Designing a minibinder against the toxin RelE

A surface that mixes charged and oily side chains poses a double problem: a binder must cover the oily parts closely without stranding charges away from water. The target here, the addiction module toxin RelE from Burkholderiales, has plenty of both. Every structure and every verdict on binding below comes from computation rather than experiment.

Target sequence: MAEPVYVVEGFRRWMRRQVLRDIDLCRAVAEMAGGLIDADLGSGLLKKRVARSGAGKSGGYRVLVANRRGGAWFFIDGFAKSSRANVSEKQLRLRRMAAMRLTAMTGGERQSALLEGELKEVDCDAKTEVRSN

Starting binder: MNNNEDKKLIPLIAILRFLKILRDYQDLQFKVEEEEEEEEEEEEEEEEEKKEKKEKRKEKRKRNKEYEDELIDKFEELFEELEKLEEKLKQ

Predicted complex (target, then binder):
Amino acid sequence: MAEPVYVVEGFRRWMRRQVLRDIDLCRAVAEMAGGLIDADLGSGLLKKRVARSGAGKSGGYRVLVANRRGGAWFFIDGFAKSSRANVSEKQLRLRRMAAMRLTAMTGGERQSALLEGELKEVDCDAKTEVRSN
Amino acid sequence: MNNNEDKKLIPLIAILRFLKILRDYQDLQFKVEEEEEEEEEEEEEEEEEKKEKKEKRKEKRKRNKEYEDELIDKFEELFEELEKLEEKLKQ
Repeated sequence: MAEPVYVVEGFRRWMRRQVLRDIDLCRAVAEMAGGLIDADLGSGLLKKRVARSGAGKSGGYRVLVANRRGGAWFFIDGFAKSSRANVSEKQLRLRRMAAMRLTAMTGGERQSALLEGELKEVDCDAKTEVRSN
Repeated sequence: MNNNEDKKLIPLIAILRFLKILRDYQDLQFKVEEEEEEEEEEEEEEEEEKKEKKEKRKEKRKRNKEYEDELIDKFEELFEELEKLEEKLKQ
């Protein structure tokens, strides 16, 4: 089974104001799982460019994602302007700490976070709704 | 703590608080971004109005920075508490 993909609530809130869709996140995870990352920021924190639908080529999104080998994926931050992805050292340390805690959560802890609304799951395997039913 | 369920519940509560603070931090970052975009749009106003708004923006930025630092401090404190709790439970 593919590893689960989550977004933190803050990322989901940011995402709602963008043209970024869940399928774009799924594609980014597949790419990162294959080794295509823009930067490894340490502590399980990864930086990844995500192409913008309908935007110019250089106007892609930047996202910060937490993952440890063989584990779940957590989208933490998104930026529509590449210059805003250059966060301060203090801001970067905060994101590393978030990545460490997120990737250390048990399945039960993730389920509780989903129930409380602090995490949302991205369904990267769901293509069956076409139905002809 | 009395059993495995108590050991799991306390870290869970702390983790949920951690995620809540992360959300508050991200809400602040989003607000700051919107304020910066508004500042860019105001560059064409009269110079006198610009000066007054610049001072108000400076105050607002200061307050946002103070709140950001406060959230980061709480985040770091909770992170350290979680590390200590997890180490203690391993014993």

Mutations always refer to the binder. Each candidate is made from the best design so far, and its mutations are carried forward only if it improves on that design.

The starting binder has no reliable placement on RelE, so its contacts are unknown. Would Glu83Asn, in its second helix, be a step backward? No, the prediction is more like standing still. Asn83 hydrogen-bonds to target Arg101, but brings no clear gain.

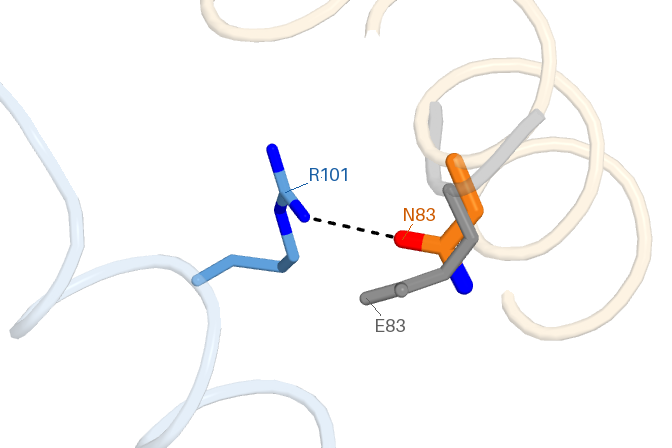
Glu83Asn beside target Arg101, with the old side chain gray, the new one orange and the target blue. Each close-up shows one of several predicted models, with close polar atoms joined by dashes; the text follows the consensus of the predictions, so the two can differ.

Is Leu22Tyr/Gln29Met, in the first helix, worse at binding than the starting design? No, it is predicted to be equivalent. The binder still finds no definite position.

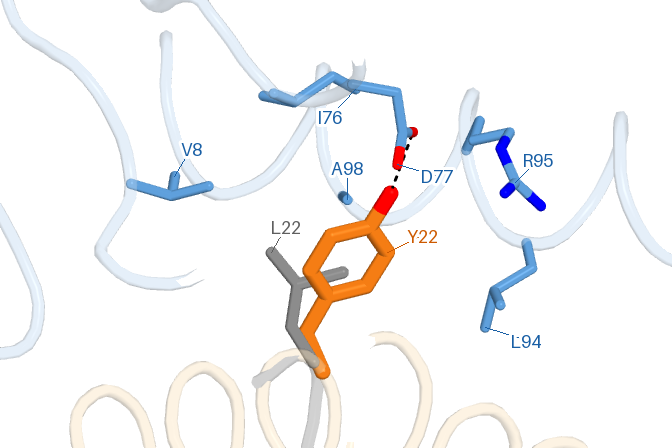
Leu22Tyr with target Val8, Ile76, Leu94 and Ala98.

Is Leu19Arg, also in the first helix, an upgrade? No, it is a predicted downgrade. No dependable contacts explain this, though the position may prefer a hydrocarbon side chain to a charge.

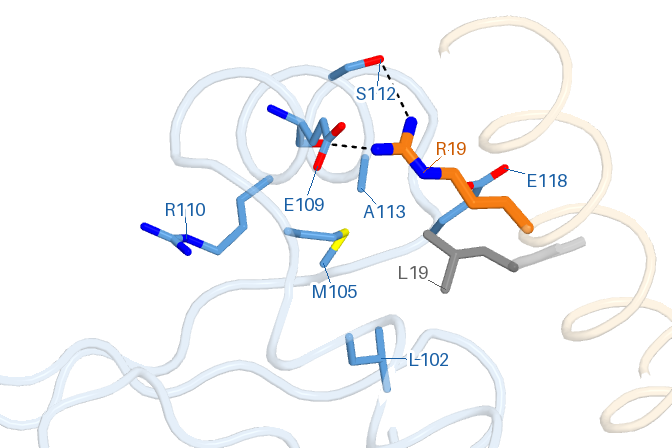
Leu19Arg with target Leu102, Met105 and Glu118.

Would you expect the first-helix mutations Leu12Phe/Phe18Trp/Phe30Met to loosen the binder's hold? Yes, the modelled hold loosens. All three positions stay hydrophobic, so shape may matter, but the complex is too uncertain to show how.

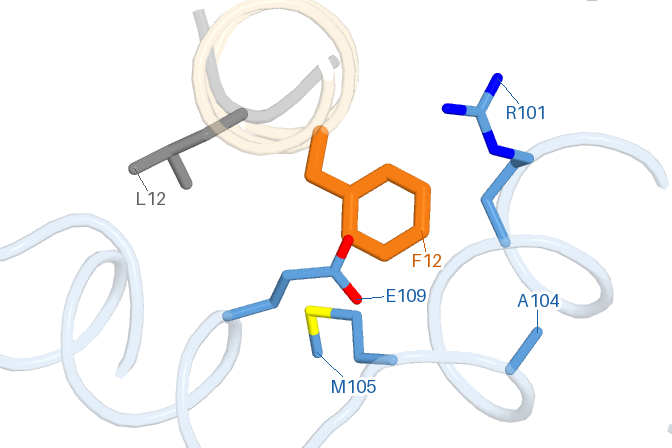
Leu12Phe with target Arg101, Met105 and Glu109, the old binder laid onto the new pose.

Would Leu12Ile/Gln26Glu, which moves a branch and adds an acid in the first helix, be a step backward? Yes, predicted binding worsens. With no settled placement, the cause stays open.

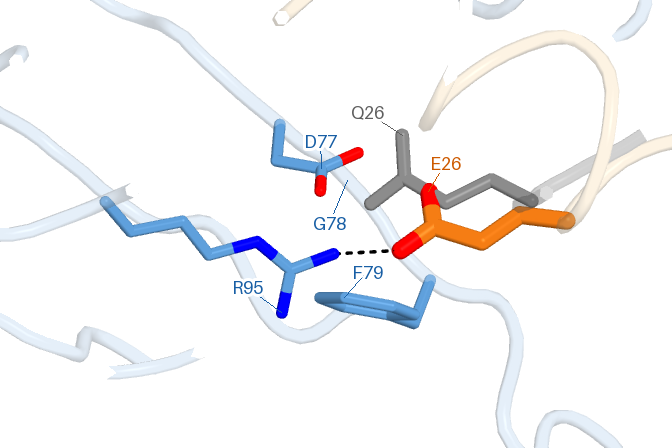
Gln26Glu with target Asp77, Gly78 and Arg95, the old binder laid onto the new pose.

Is Gln26Val/Gln29Met/Phe30His/Glu34Arg, along the first helix, worse at binding than the starting design? No, it is predicted to be better, and becomes the best design so far. The binder now has a defined position. Its Val26 rests on target Gly10, while its His30 lies against target Trp14 and hydrogen-bonds to target Asp77. Binder Met29 only grazes target Gln91 and Arg95, and binder Arg34 sits near the like charge of target Arg17. Valine covering a glycine and a ring that can also hydrogen-bond are plausible gains, but no mutation is isolated.

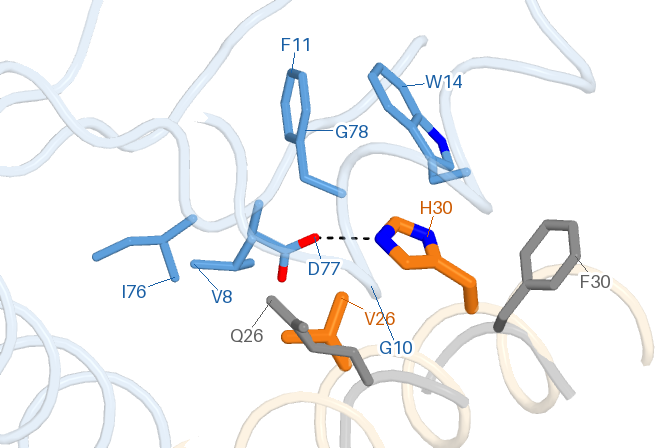
Gln26Val and Phe30His with target Gly10, Trp14 and Asp77.

In this design, binder Leu19 leans on target Glu118, binder Arg23 and Asp27 form salt bridges with target Glu118 and Arg13 respectively, and binder Glu37 brushes target Arg84. Is Leu19Tyr/Arg23Asn/Asp27Tyr/Glu37Gln an upgrade? No, it is a large predicted downgrade, and the defined placement disappears. Removing two charge pairs while adding two bulky rings probably disrupts the fit.

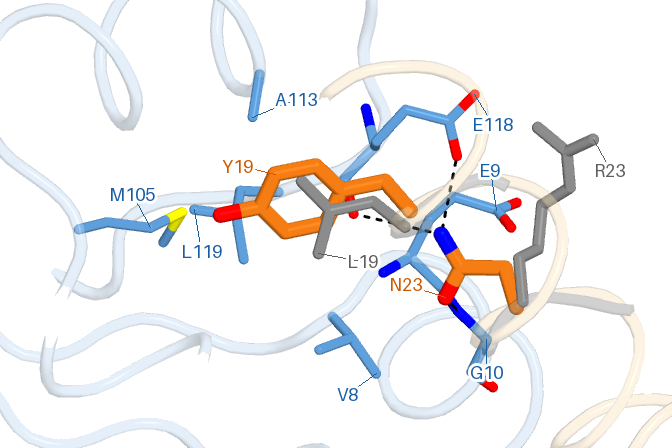
Arg23Asn and Leu19Tyr with target Glu9, Met105 and Glu118.

Binder Glu68, in the second helix, hydrogen-bonds to target Gln91. Would you expect Glu68Arg to loosen the hold? Yes, the computed hold loosens, and the placement becomes uncertain. Arginine cannot accept a hydrogen bond as glutamate does, and the basic target helix around Gln91 may repel it.

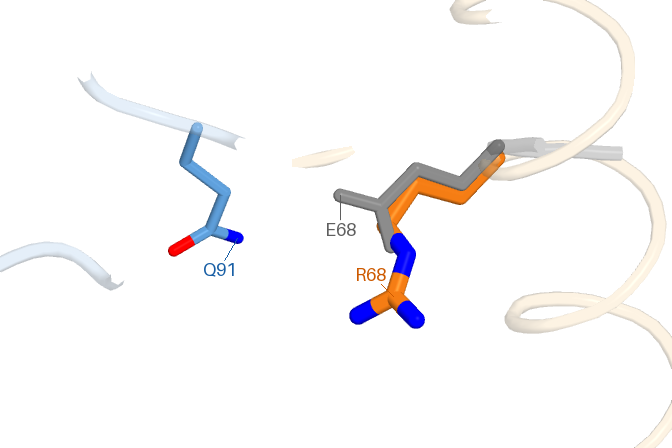
Glu68Arg with target Gln91.

Binder Val26 covers target Gly10, while binder Glu40 and Glu86 pair with target Arg84 and Arg101 respectively. Would Val26Tyr/Glu40Asp/Glu86Asp be a step backward? No, predicted binding stays about level. The tyrosine reaches target Ile76, Asp77 and Arg95, and binder Asp86 keeps its salt bridge. However, binder Asp40 has no steady partner and binder His30 loses its hydrogen bond, so gains and losses may cancel.

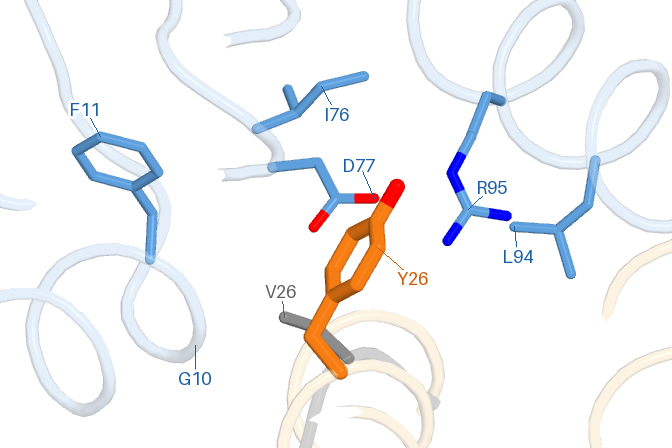
Val26Tyr with target Gly10, Ile76, Asp77 and Arg95.

Binder Ile15 lies against target Met105 and Glu109, and binder Leu19 against target Glu118. Is Ile15Asn/Leu19His worse at binding than the best design so far? Yes, it is predicted to be worse, with no reliable arrangement. More polar side chains probably serve this packing surface poorly.

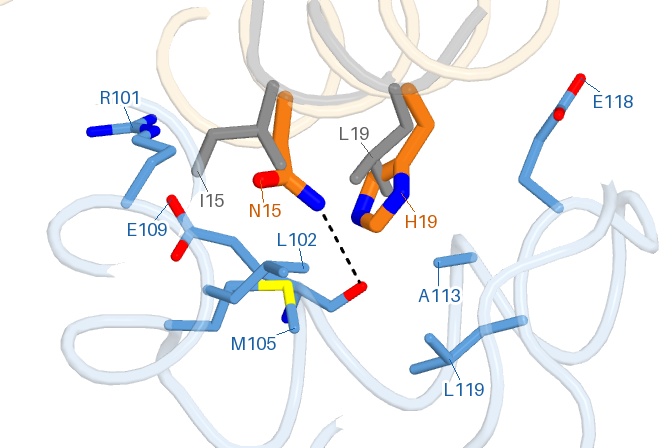
Leu19His and Ile15Asn with target Leu102, Met105, Glu109 and Glu118.

Binder Asp27 and Asp69 pair with target Arg13 and Lys90 respectively, and binder Phe75, in the second helix, covers target Leu94, Met97 and Ala98. Is Asp27Ile/Asp69Ile/Phe75Gly an upgrade? No, it is a sideways move in the prediction. Both salt bridges go, though Ile27 still touches target Arg13. The glycine hardly reaches the target, but binder Phe18 now meets target Leu94 and Met97, perhaps offsetting the losses.

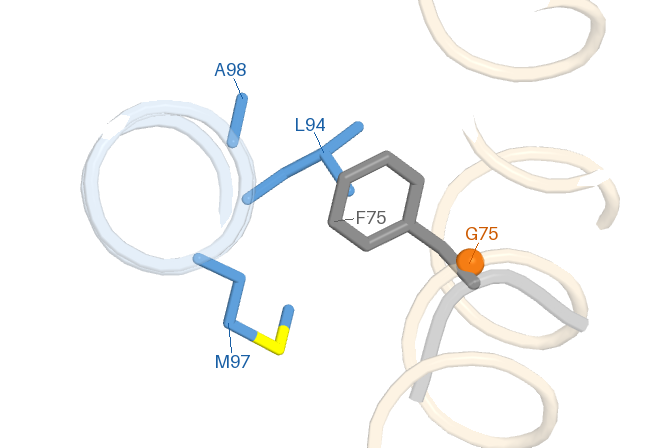
Phe75Gly with target Leu94, Met97 and Ala98.

Binder Val26 sits on target Gly10, and binder Glu36 just reaches target Arg84. Would you expect Val26Ala/Glu36Asp to loosen the hold? No, the modelled hold is about unchanged. The alanine still covers target Gly10, and binder Asp36 and Glu40 gain salt bridges to target Arg84 and Lys81. Losing the hydrogen bond from binder His30 to target Asp77 may counter those gains.

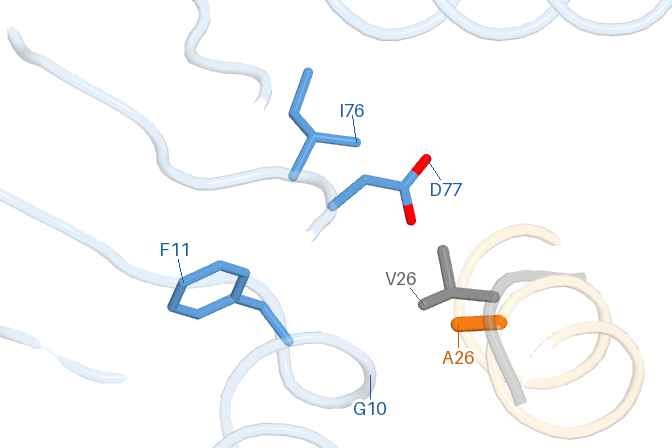
Val26Ala with target Gly10, Ile76 and Asp77.

Binder Leu22 contacts target Val8 and Ala98, binder Glu36 skims target Arg84, and binder Glu83 has no steady partner. Would Leu22Tyr/Glu36Phe/Glu83Asn be a step backward? No, it is a predicted step forward, and all three are kept. Tyr22 retains the leucine's contacts, adds target Ile76 and Leu94, and hydrogen-bonds to the Ile76 backbone. Asn83 hydrogen-bonds to target Arg101, while Phe36 makes little contact. A ring tipped with a hydroxyl seems suited to an oily patch with exposed backbone. Leu22Tyr and Glu83Asn both appeared in earlier ties, so any benefit may need an already well-placed binder.

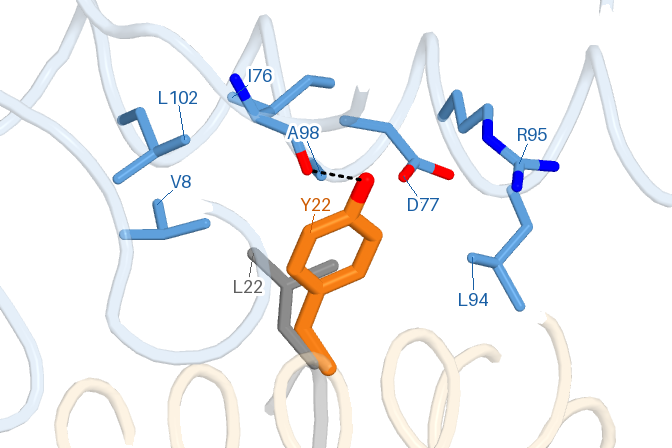
Leu22Tyr with target Val8, Ile76, Leu94 and Ala98.

Binder Leu16 touches target Ala113 and Glu116, binder Glu33 touches target Arg84, and binder Phe75 still covers target Leu94, Met97 and Ala98. Is Leu16Phe/Glu33Ala/Phe75Arg worse at binding than the best design so far? Yes, it is predicted to be far worse, and loses its clear placement. Crowding at position 16 or a charge facing the oily patch could be responsible.

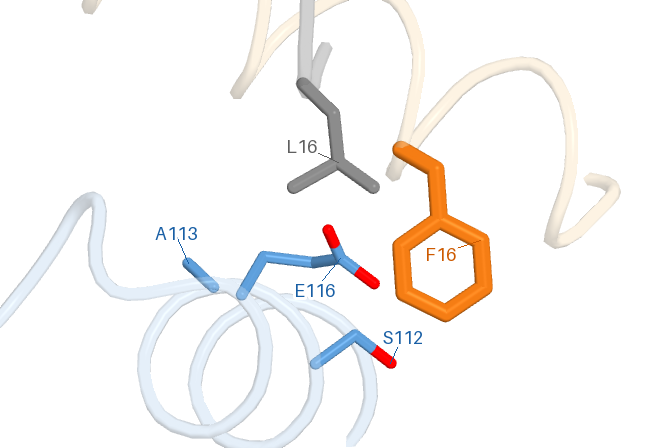
Leu16Phe with target Ser112, Ala113 and Glu116, the variant laid onto the earlier design's pose.

Binder Tyr22 and Glu68 hydrogen-bond to the target's Ile76 backbone and Gln91 respectively. Is Tyr22His/Glu68Ala an upgrade? No, it is a computed downgrade. The histidine touches only target Ile76, and the alanine has no lasting contact. The loss of both hydrogen bonds and most of the tyrosine's packing is a likely cause.

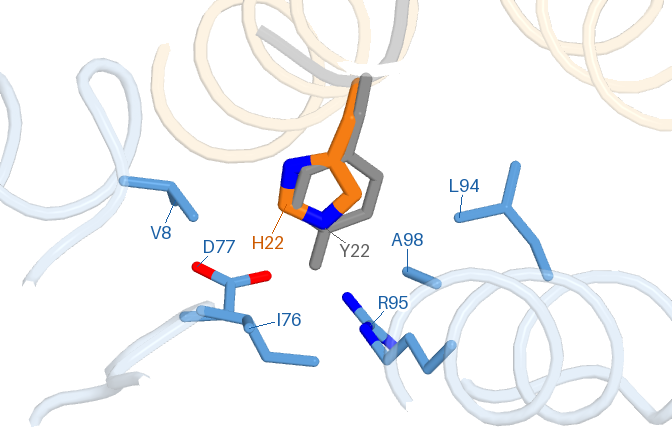
Tyr22His with target Val8, Ile76, Leu94 and Ala98.

Binder Pro11, early in the first helix, has no steady contact, whereas binder Phe75 lies across target Leu94, Met97 and Ala98. Would you expect Pro11Phe/Phe75Gly to loosen the hold? No, the predicted hold tightens greatly, and both are carried forward. Phe11 settles against target Glu109. Gly75 only grazes target Leu94, and binder Phe18 again gains target Leu94 and Met97. Removing one ring may let another fit, and replacing proline may steady the helix. The earlier tie containing Phe75Gly also removed two salt bridges, so the credit cannot be divided.

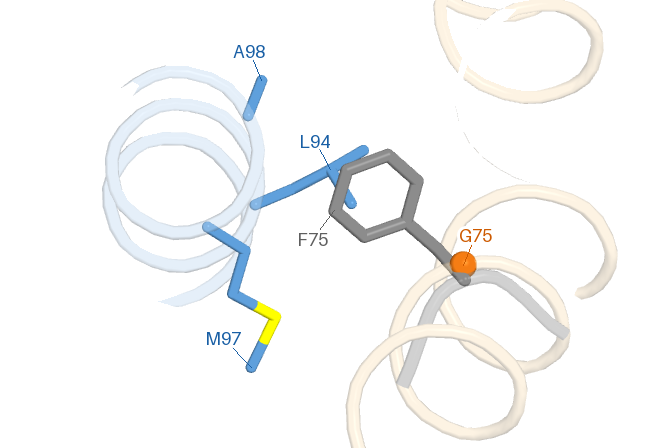
Phe75Gly with target Leu94, Met97 and Ala98.

Binder Phe36 now rests on target Arg84, and binder Leu82 on target Arg101. Would Phe36Gln/Leu82Met be a step backward? Yes, predicted binding worsens. Gln36 hydrogen-bonds to target Arg84. Met82 still meets target Arg101, which trades contact with binder Phe79 for binder Phe11 and Ile15. These exchanges do not clearly explain the loss.

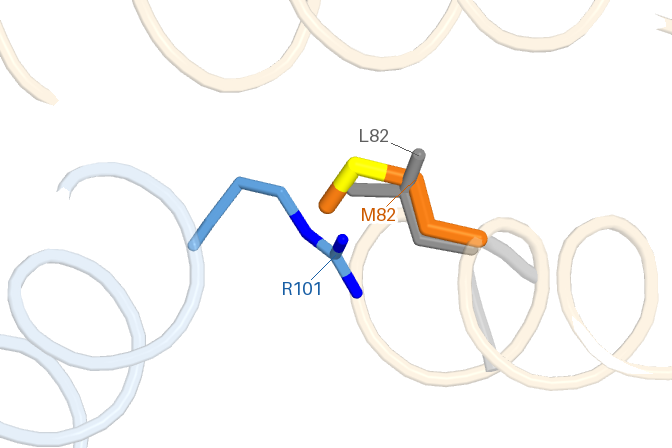
Leu82Met with target Arg101.

Binder Glu40, in the first helix, forms a salt bridge with target Arg84. Is Glu40Ser worse at binding than the best design so far? No, it is predicted to be better, and is kept. Ser40 has no steady partner, but binder Ile72 gains contact with target Gln91, and binder Asp73 pairs with target Lys90. The benefit may be indirect, through a small shift of the second helix.

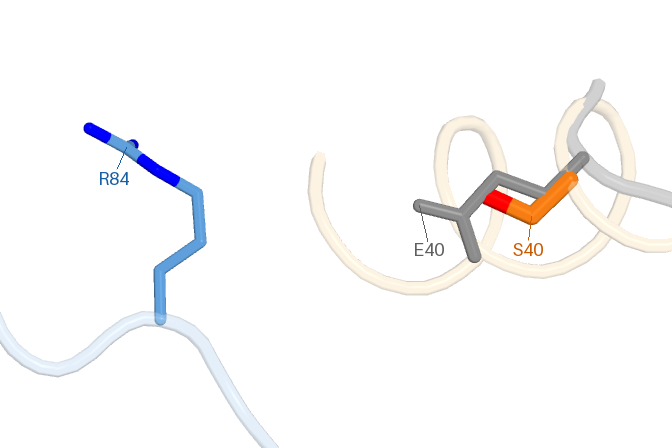
Glu40Ser with target Arg84.

This candidate is the best overall and is predicted to bind far better than the start, with a confidently modelled interface. It carries Pro11Phe/Leu22Tyr/Gln26Val/Gln29Met/Phe30His/Glu34Arg/Glu36Phe/Glu40Ser/Phe75Gly/Glu83Asn.

Final binder: MNNNEDKKLIFLIAILRFLKIYRDYVDLMHKVEREFEEESEEEEEEEEEKKEKKEKRKEKRKRNKEYEDELIDKGEELFEELNKLEEKLKQ

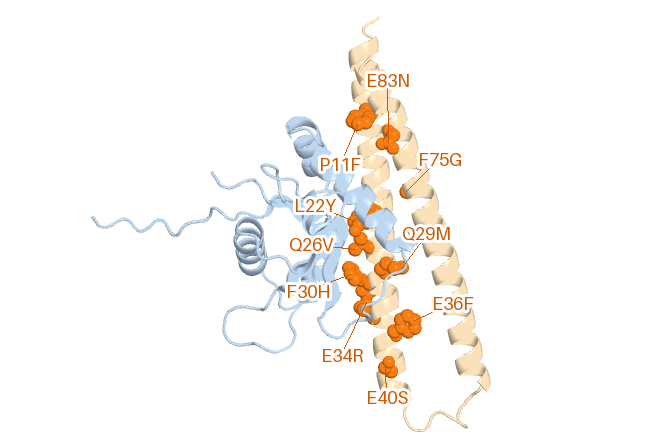
The final complex, with the target pale blue, the binder pale orange and side chains that differ from the start as orange spheres.

The predictions favor a hydrophobic stripe on the binder's first helix, made of Phe11, Leu12, Ile15, Leu16, Phe18 and Leu19, against the target surface from Leu94 to Glu118. Further along, they favor rings that also hydrogen-bond: binder Tyr22 at target Ile76, and binder His30 at target Trp14 and Asp77. Binder position 26, between them, tolerates several sizes. On the second helix, Phe79 and Leu82 supply packing around target Arg101, while Gly75 appears to leave room for binder Phe18.

Around this core, the favored design matches binder Arg23 with target Glu118, and binder acids at 27, 68, 73, 76 and 86 with target Arg13, Gln91, Lys90, Arg93 and Arg101 respectively. Not every salt bridge earns its place, as serine at binder position 40 shows. The predictions argue most directly against arginine at binder positions 19 and 68. Less certainly, because the mutations came in groups, they discourage making position 15 polar, shrinking Tyr22, putting a charge at 75, or removing the charges at 23 and 27 together.